Reshaping a nanobody against a YlxR domain protein

The target is a YlxR domain-containing protein from Chloroflexota, possibly just one domain of it. Its site is a helical surface where hydrophobic side chains lie among charged ones.

Target sequence: MVKTASKQTKRPKHVPLRTCISCRETKSKRELLRVVRTPDGHVLIDDTGKKSGRGAYLCARLTCWKNALKSKRLEHEFEIAISDEDRANLEAYVATLPTD

Starting nanobody: QVQLVESGGGSVQAGGSLRLSCAASGKTFSIQRFGWFRQAPGKEREGVAALSVLFDSAYYADSVKGRFTVSLDNAKNTVYLQMNSLKPEDTALYYCAAEVRPSVDVLDPDVYDYWGQGTQVTVSA

Predicted complex (target, then binder):
Amino acid sequence: MVKTASKQTKRPKHVPLRTCISCRETKSKRELLRVVRTPDGHVLIDDTGKKSGRGAYLCARLTCWKNALKSKRLEHEFEIAISDEDRANLEAYVATLPTD
Amino acid sequence: QVQLVESGGGSVQAGGSLRLSCAASGKTFSIQRFGWFRQAPGKEREGVAALSVLFDSAYYADSVKGRFTVSLDNAKNTVYLQMNSLKPEDTALYYCAAEVRPSVDVLDPDVYDYWGQGTQVTVSA
């Protein structure tokens, strides 16, 4: 979906949209999980949207996270190697997500 | 309701190699992670390697990084530990373990639900 500028012809519903870095679908931000690279180099889930750092979004679906964690997409996105500790934490969090 | 059976232990001279196997049976679909642990006489059981089944992620203790490799044959429900460049300090009873619930403590024996009987590895100088 191409992001376009707002128009004043009608009062639209403002729903922030983001693109999942795994499946490349554009969805409401509420349907996605934010993962963040913090300033001190940790990679973790940002439940509140308030954590400082470079953010990326993935669907709250196991398949999107499996693909991202098996590939180097997160590491390329954040330009950092994900530590064993951060990877284990991410895996534990996302293991319970629905498959589809 | 998972059974684990280790094999492949034995005696080898320092610098040698061994491959341990752990065959899983029972409700193997429930296994989220396999772990390899070891216990030398007079020491606490320590984590050696772990493999996340779901994410295909391998984790290693610092003392074995670059020398040991964990892998899984899903068709056979068998996890392997390839041990290269063995040292006398690697002498221990080696255990296979399985975890069925997610946890962050990948090399902590307390989070593993099922255990094998162990297989002895002896490395002589």

Every structure and outcome here reflects a computed view of the interface, not a laboratory measurement. Numbering runs sequentially along each chain, not by an antibody scheme, and residues belong to the binder unless marked as the target's.

In CDR2, F55 rests against target L62, K66, L69, E91, V94 and A95, with L54 alongside. S57 and Y59 hydrogen-bond to target E91, and Y59 also covers target D84, R87 and A88. CDR3 contributes P102 and V104. Each round makes substitutions in the incumbent, the best design so far.

Round 1 tries A58->T/P102->L. A58 in CDR2 has no stable contact, while P102 meets target A92 and A95. Predicted binding goes up, and this becomes the incumbent. L102 also reaches target E91, S52 gains a hydrogen bond to that glutamate, and D56 forms a salt bridge with target K70. Leucine may cover the helix better, but T58, though out of contact, could share the credit.

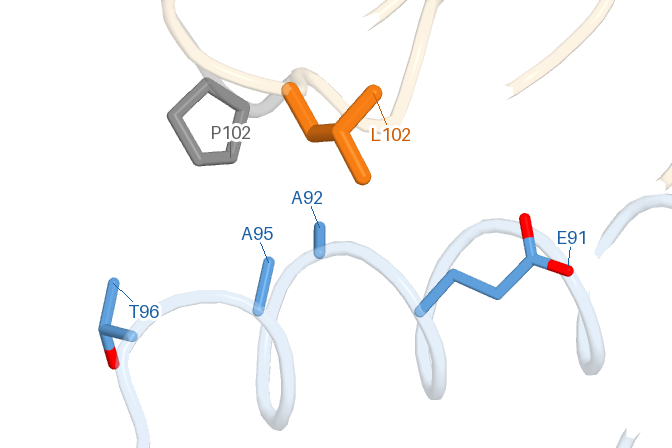
P102->L near target E91, A92, A95 and T96, with the old side chain gray, the new one orange and target residues blue. These views use one predicted model apiece and draw its polar contacts as dashes; the text counts only contacts that most of the models share.

Round 2, S52->H/S57->D, replaces both CDR2 serines that hydrogen-bond to target E91. The prediction is a large setback, and the variant cannot be placed reliably. Aspartate probably repels the glutamate, and histidine may crowd it.

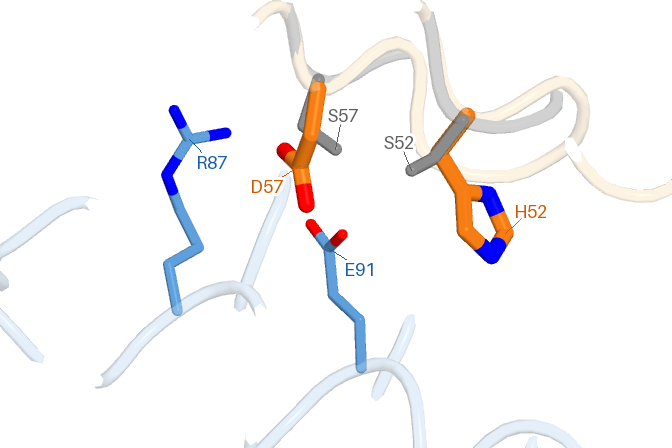
S52->H/S57->D laid onto the earlier design's pose, near target R87 and E91.

Round 3 makes F55->K/D56->W. F55 occupies the patch around target L62, L69 and V94, and D56 pairs with target K70. Should both be made, recognition is expected to deteriorate sharply. No dependable pose emerges, plausibly because a charge enters a greasy patch just as a salt bridge disappears.

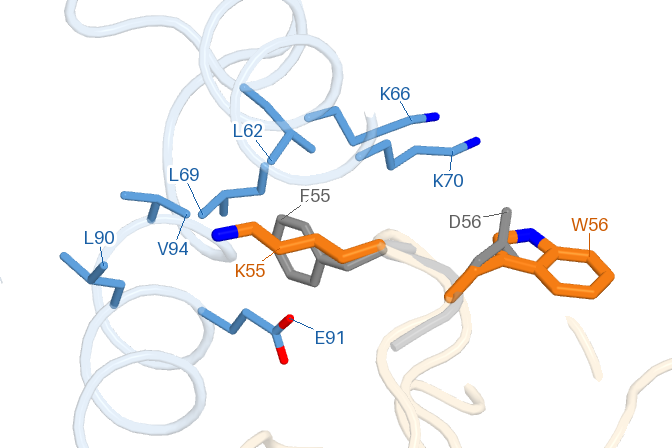
F55->K/D56->W laid onto the earlier design's pose, near target L62, K66, L69, K70 and V94.

Round 4 tests V100->I at a CDR3 position with no lasting contact. Modelled binding stays flat against the incumbent. Isoleucine does not engage the target either, so its extra carbon seems to add nothing.

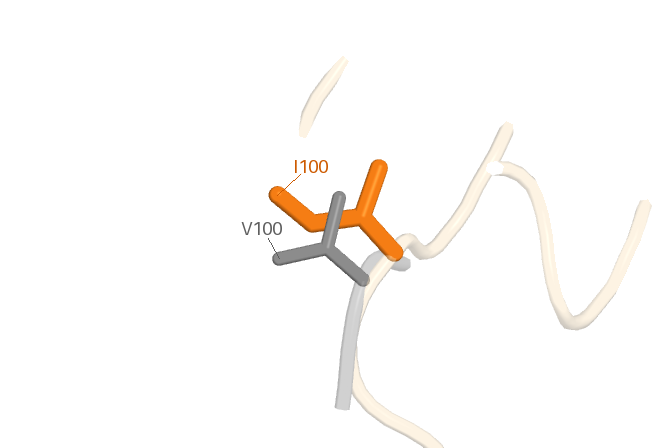
V100->I, with no target residue close enough to draw.

Round 5, D56->S/L102->I, alters the partner of target K70 and the leucine lying over target E91, A92 and A95. The computed change is neutral. S56 still touches the lysine and I102 keeps the same neighbors, though the salt bridge and S52's hydrogen bond vanish. Neither bond appears essential here.

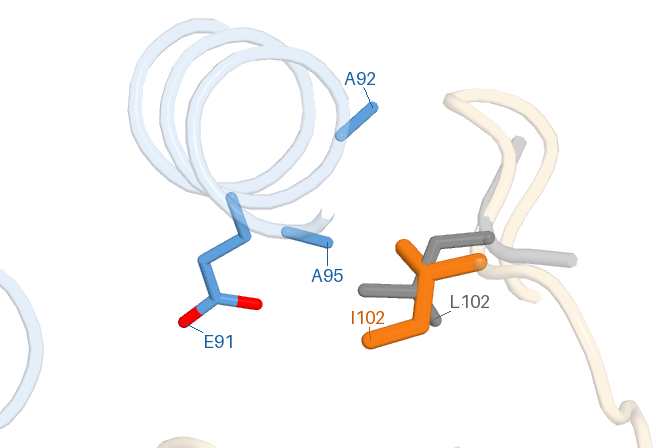
L102->I beside target E91, A92 and A95.

Round 6 makes L54->F, where leucine only grazes target L62, K66 and K70. Recognition is predicted to continue essentially unaltered. F54 settles against target L62 and K66, with a backbone hydrogen bond to the latter, but F55 loses target L62. The gain and loss may cancel.

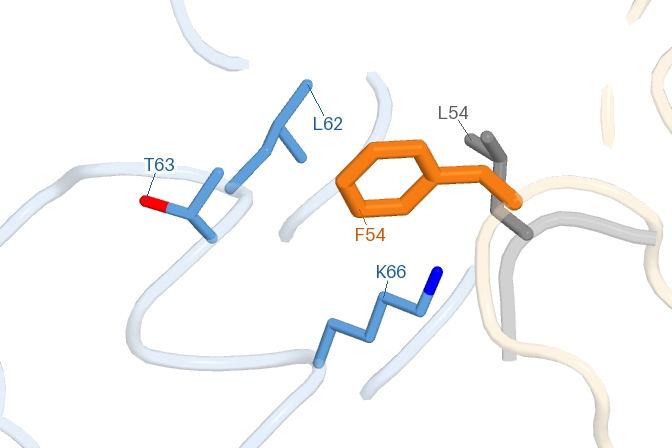
L54->F beside target L62, T63 and K66.

Round 7 tries T58->A/L102->F. T58 has no regular partner, and L102 lies on target E91, A92 and A95. Predicted binding goes down. F102 keeps those neighbors, but S52 loses its hydrogen bond and D56 its packing against target K70. The ring may nudge CDR2 out of place, although removing threonine could also matter.

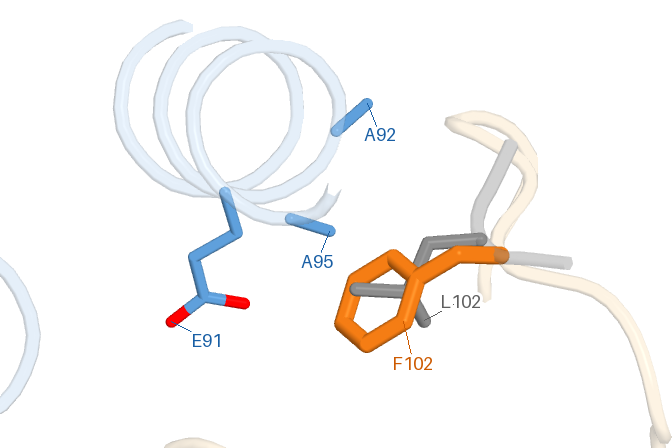
L102->F beside target E91, A92 and A95.

Round 8, L54->M/S57->P, changes the leucine skimming target L62, K66 and K70 and a serine bonded to target E91. The modelled result is a severe setback, with no trustworthy placement. Proline cannot donate that hydrogen bond and may distort CDR2, though methionine's part is untested.

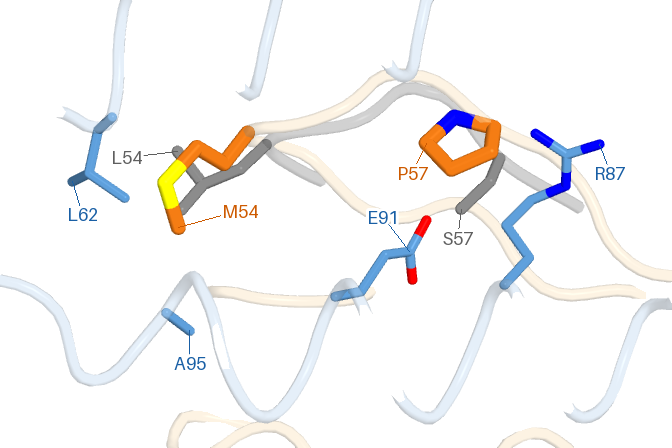
L54->M/S57->P with target L62, R87, E91 and A95.

Round 9 puts F55->W into the patch around target L62, L69 and V94. With it, recognition is expected to deteriorate. Tryptophan reaches target W65 and bonds to the backbone of target E91, but gives up target A95. S52's bond and L102's contact with target E91 also go, as does D56's packing on target K70. The larger ring seems to fit at its neighbors' expense.

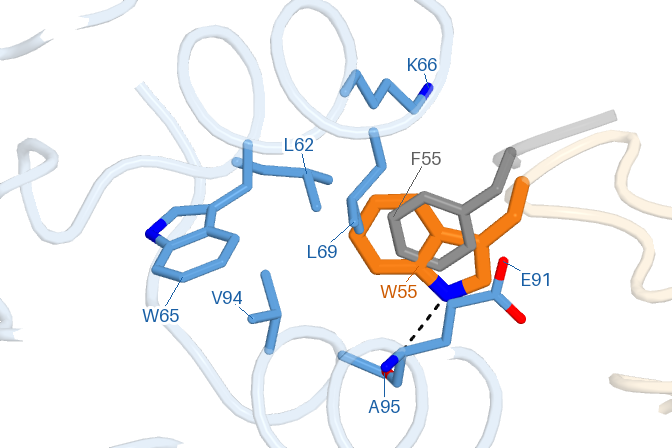
F55->W among target L62, W65, K66, L69, E91, V94 and A95.

Round 10 makes V104->P in CDR3, where valine rests on target N89. Computed binding rises, making this the incumbent. Proline keeps that contact and adds target A92, and its ring may also hold the loop in a suitable shape.

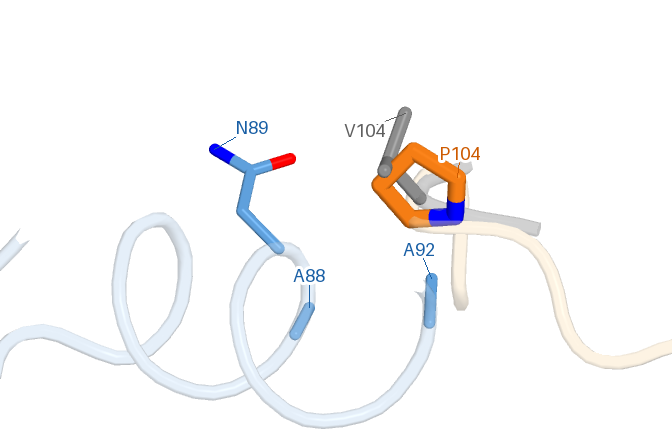
V104->P beside target A88, N89 and A92.

Round 11 tests V106->L at a CDR3 valine that brushes target A88. In sum, it is a predicted setback. Leucine sits more fully against that alanine, so the contacts do not explain the loss.

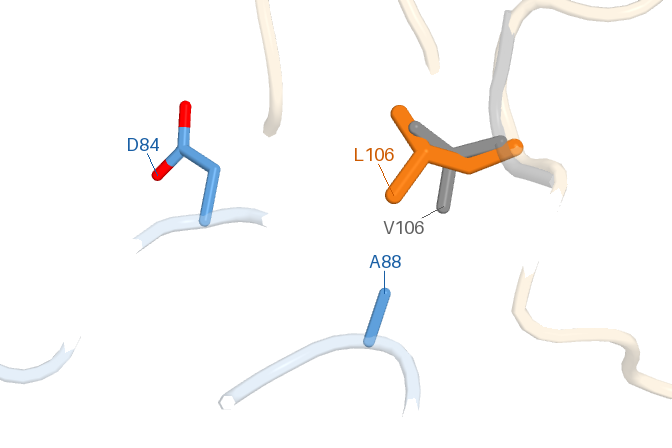
V106->L near target D84 and A88.

Round 12 is S52->T/R101->K. S52 now only grazes target E91, and R101 in CDR3 has no steady partner. Recognition is expected to stay about level. T52 hydrogen-bonds to the glutamate, P104 trades target A92 for target A88, and F55 loses target A95, apparently an even exchange.

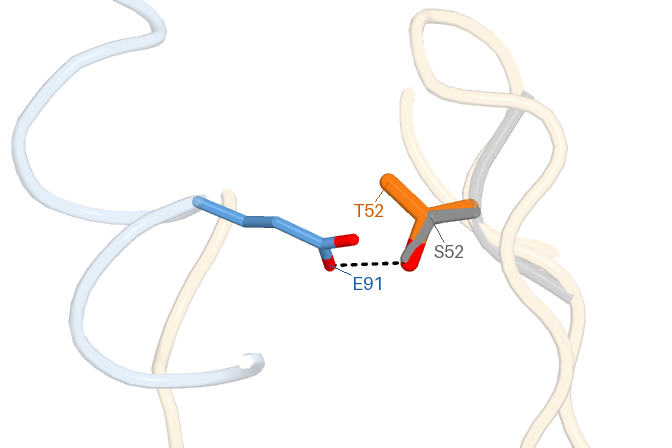
S52->T beside target E91.

Round 13, S52->T/V106->T, changes residues lightly touching target E91 and A88, respectively. Predicted binding is flat. Both threonines remain marginal contacts, which may be why they are tolerated, although F55 and L102 slip off target A95.

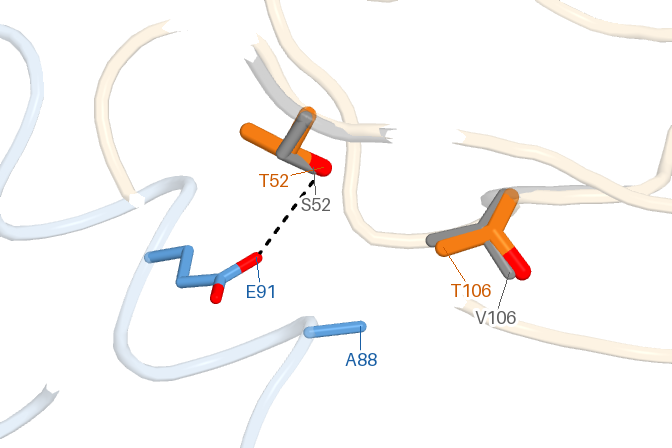
S52->T/V106->T near target A88 and E91.

Round 14 tries S57->R/Y59->F. Both old residues hydrogen-bond to target E91, while Y59 also lies across target D84, R87 and A88, bonding to that alanine's backbone. The prediction is a large setback. R57 forms a salt bridge with target E91 but sits near the like charge of target R87. F59 loses the tyrosine's bonds and packing, and P104 loses target A92. Repulsion and the missing hydroxyl probably outweigh the new ion pair.

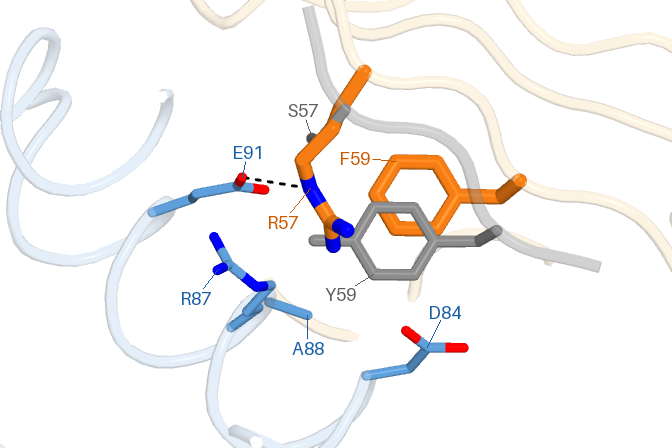
S57->R/Y59->F with target D84, R87, A88 and E91.

Round 15 makes F29->S/V100->L, in CDR1 and CDR3, where neither residue holds the target. Recognition is predicted to continue much as before. T58 gains a backbone hydrogen bond to target R87, but both new side chains stay out of contact, likely explaining the indifference.

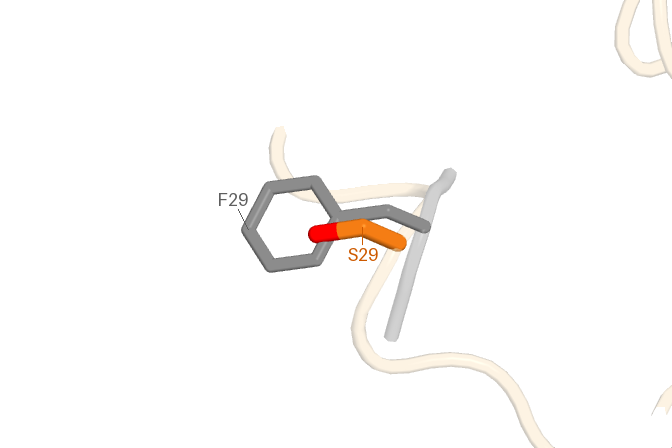
F29->S, with no target residue close enough to draw.

Round 16 tests V106->T/D110->R in CDR3. V106 brushes target A88, and D110 has no persistent contact. Modelled binding goes up, and the pair joins the incumbent. T106 still only brushes the alanine and R110 finds no partner, so contacts offer no explanation. The neutral round 13 also included T106, hinting at a charge or loop effect from R110, but no variant isolates it.

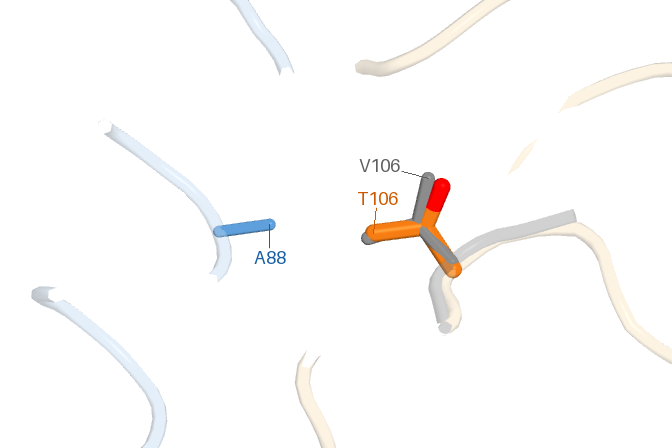
V106->T beside target A88.

Round 17 is Q32->S/S52->I. Q32 in CDR1 skims target A95, as S52 does target E91. The computed outcome is a setback. S32 falls out of contact, I52 presses on the glutamate, and L102 loses target A95. A bulky hydrophobe may suit that carboxylate poorly, though the shorter residue at 32 could contribute.

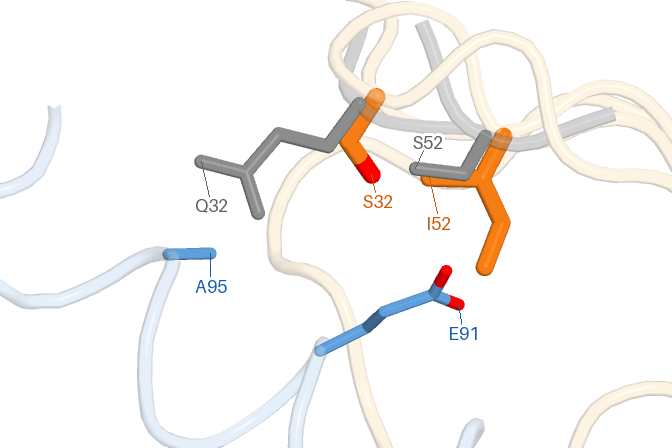
Q32->S/S52->I near target E91 and A95.

Round 18 makes S52->T alone, at the serine just within reach of target E91. Recognition is expected to hold steady. Threonine touches the glutamate just as lightly, suggesting that either small hydroxyl side chain serves.

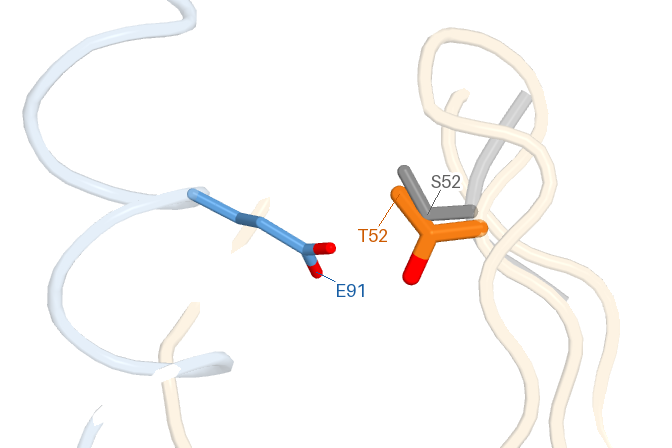
S52->T next to target E91.

Round 19, F29->S/S52->T, changes a residue without stable contact and the serine grazing target E91. Predicted binding is flat against the incumbent. F55 loses target A95, but neither new residue engages more than the old one, probably leaving little to gain.

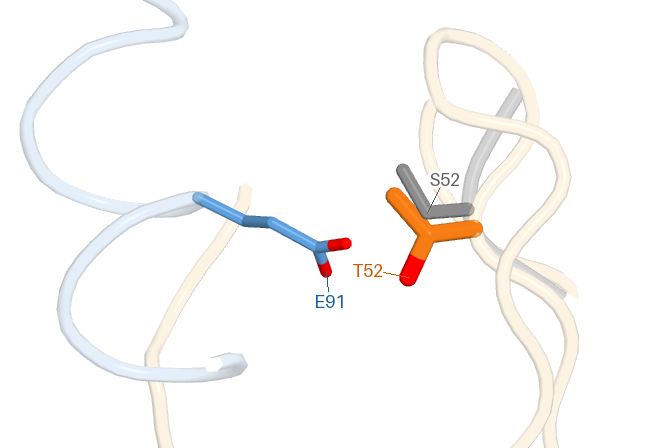
S52->T near target E91.

The best design is therefore that of round 16, carrying A58->T/P102->L/V104->P/V106->T/D110->R. It is predicted to bind far better than the start, with moderate confidence in the modelled interface.

Final nanobody: QVQLVESGGGSVQAGGSLRLSCAASGKTFSIQRFGWFRQAPGKEREGVAALSVLFDSTYYADSVKGRFTVSLDNAKNTVYLQMNSLKPEDTALYYCAAEVRLSPDTLDPRVYDYWGQGTQVTVSA

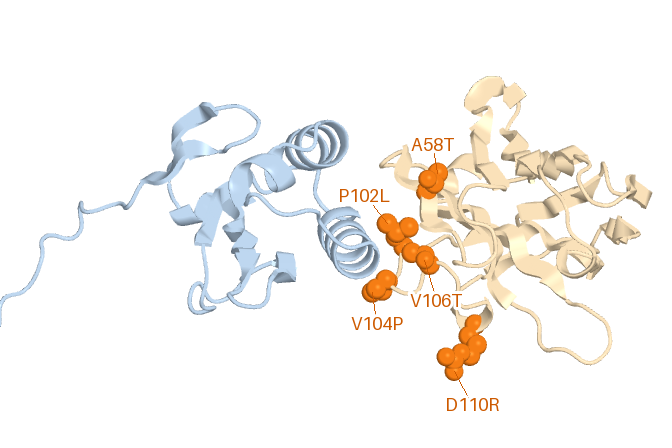
The whole final complex, with the target pale blue, the binder pale orange and side chains that differ from the start as orange spheres.

For this target, the predictions favor an interface carried by CDR2: phenylalanine at 55 on the patch around target L62, L69 and V94, and the hydroxyls of S57 and Y59 directed at target E91. Position 52 suits serine or threonine, and 54 accepts leucine or phenylalanine. D56 pairs with target K70, though serine is tolerated. In CDR3, they favor a branched aliphatic side chain at 102 over target A92 and A95, proline at 104 against target N89 and A92, and T106 together with R110.

They disfavor tryptophan at 55 and leucine at 106, even though both make new contacts. On the less certain evidence of paired substitutions, they also argue against charge at 55, charge or proline at 57, losing the hydroxyl at 59, bulk at 52 or 56, and an aromatic ring at 102.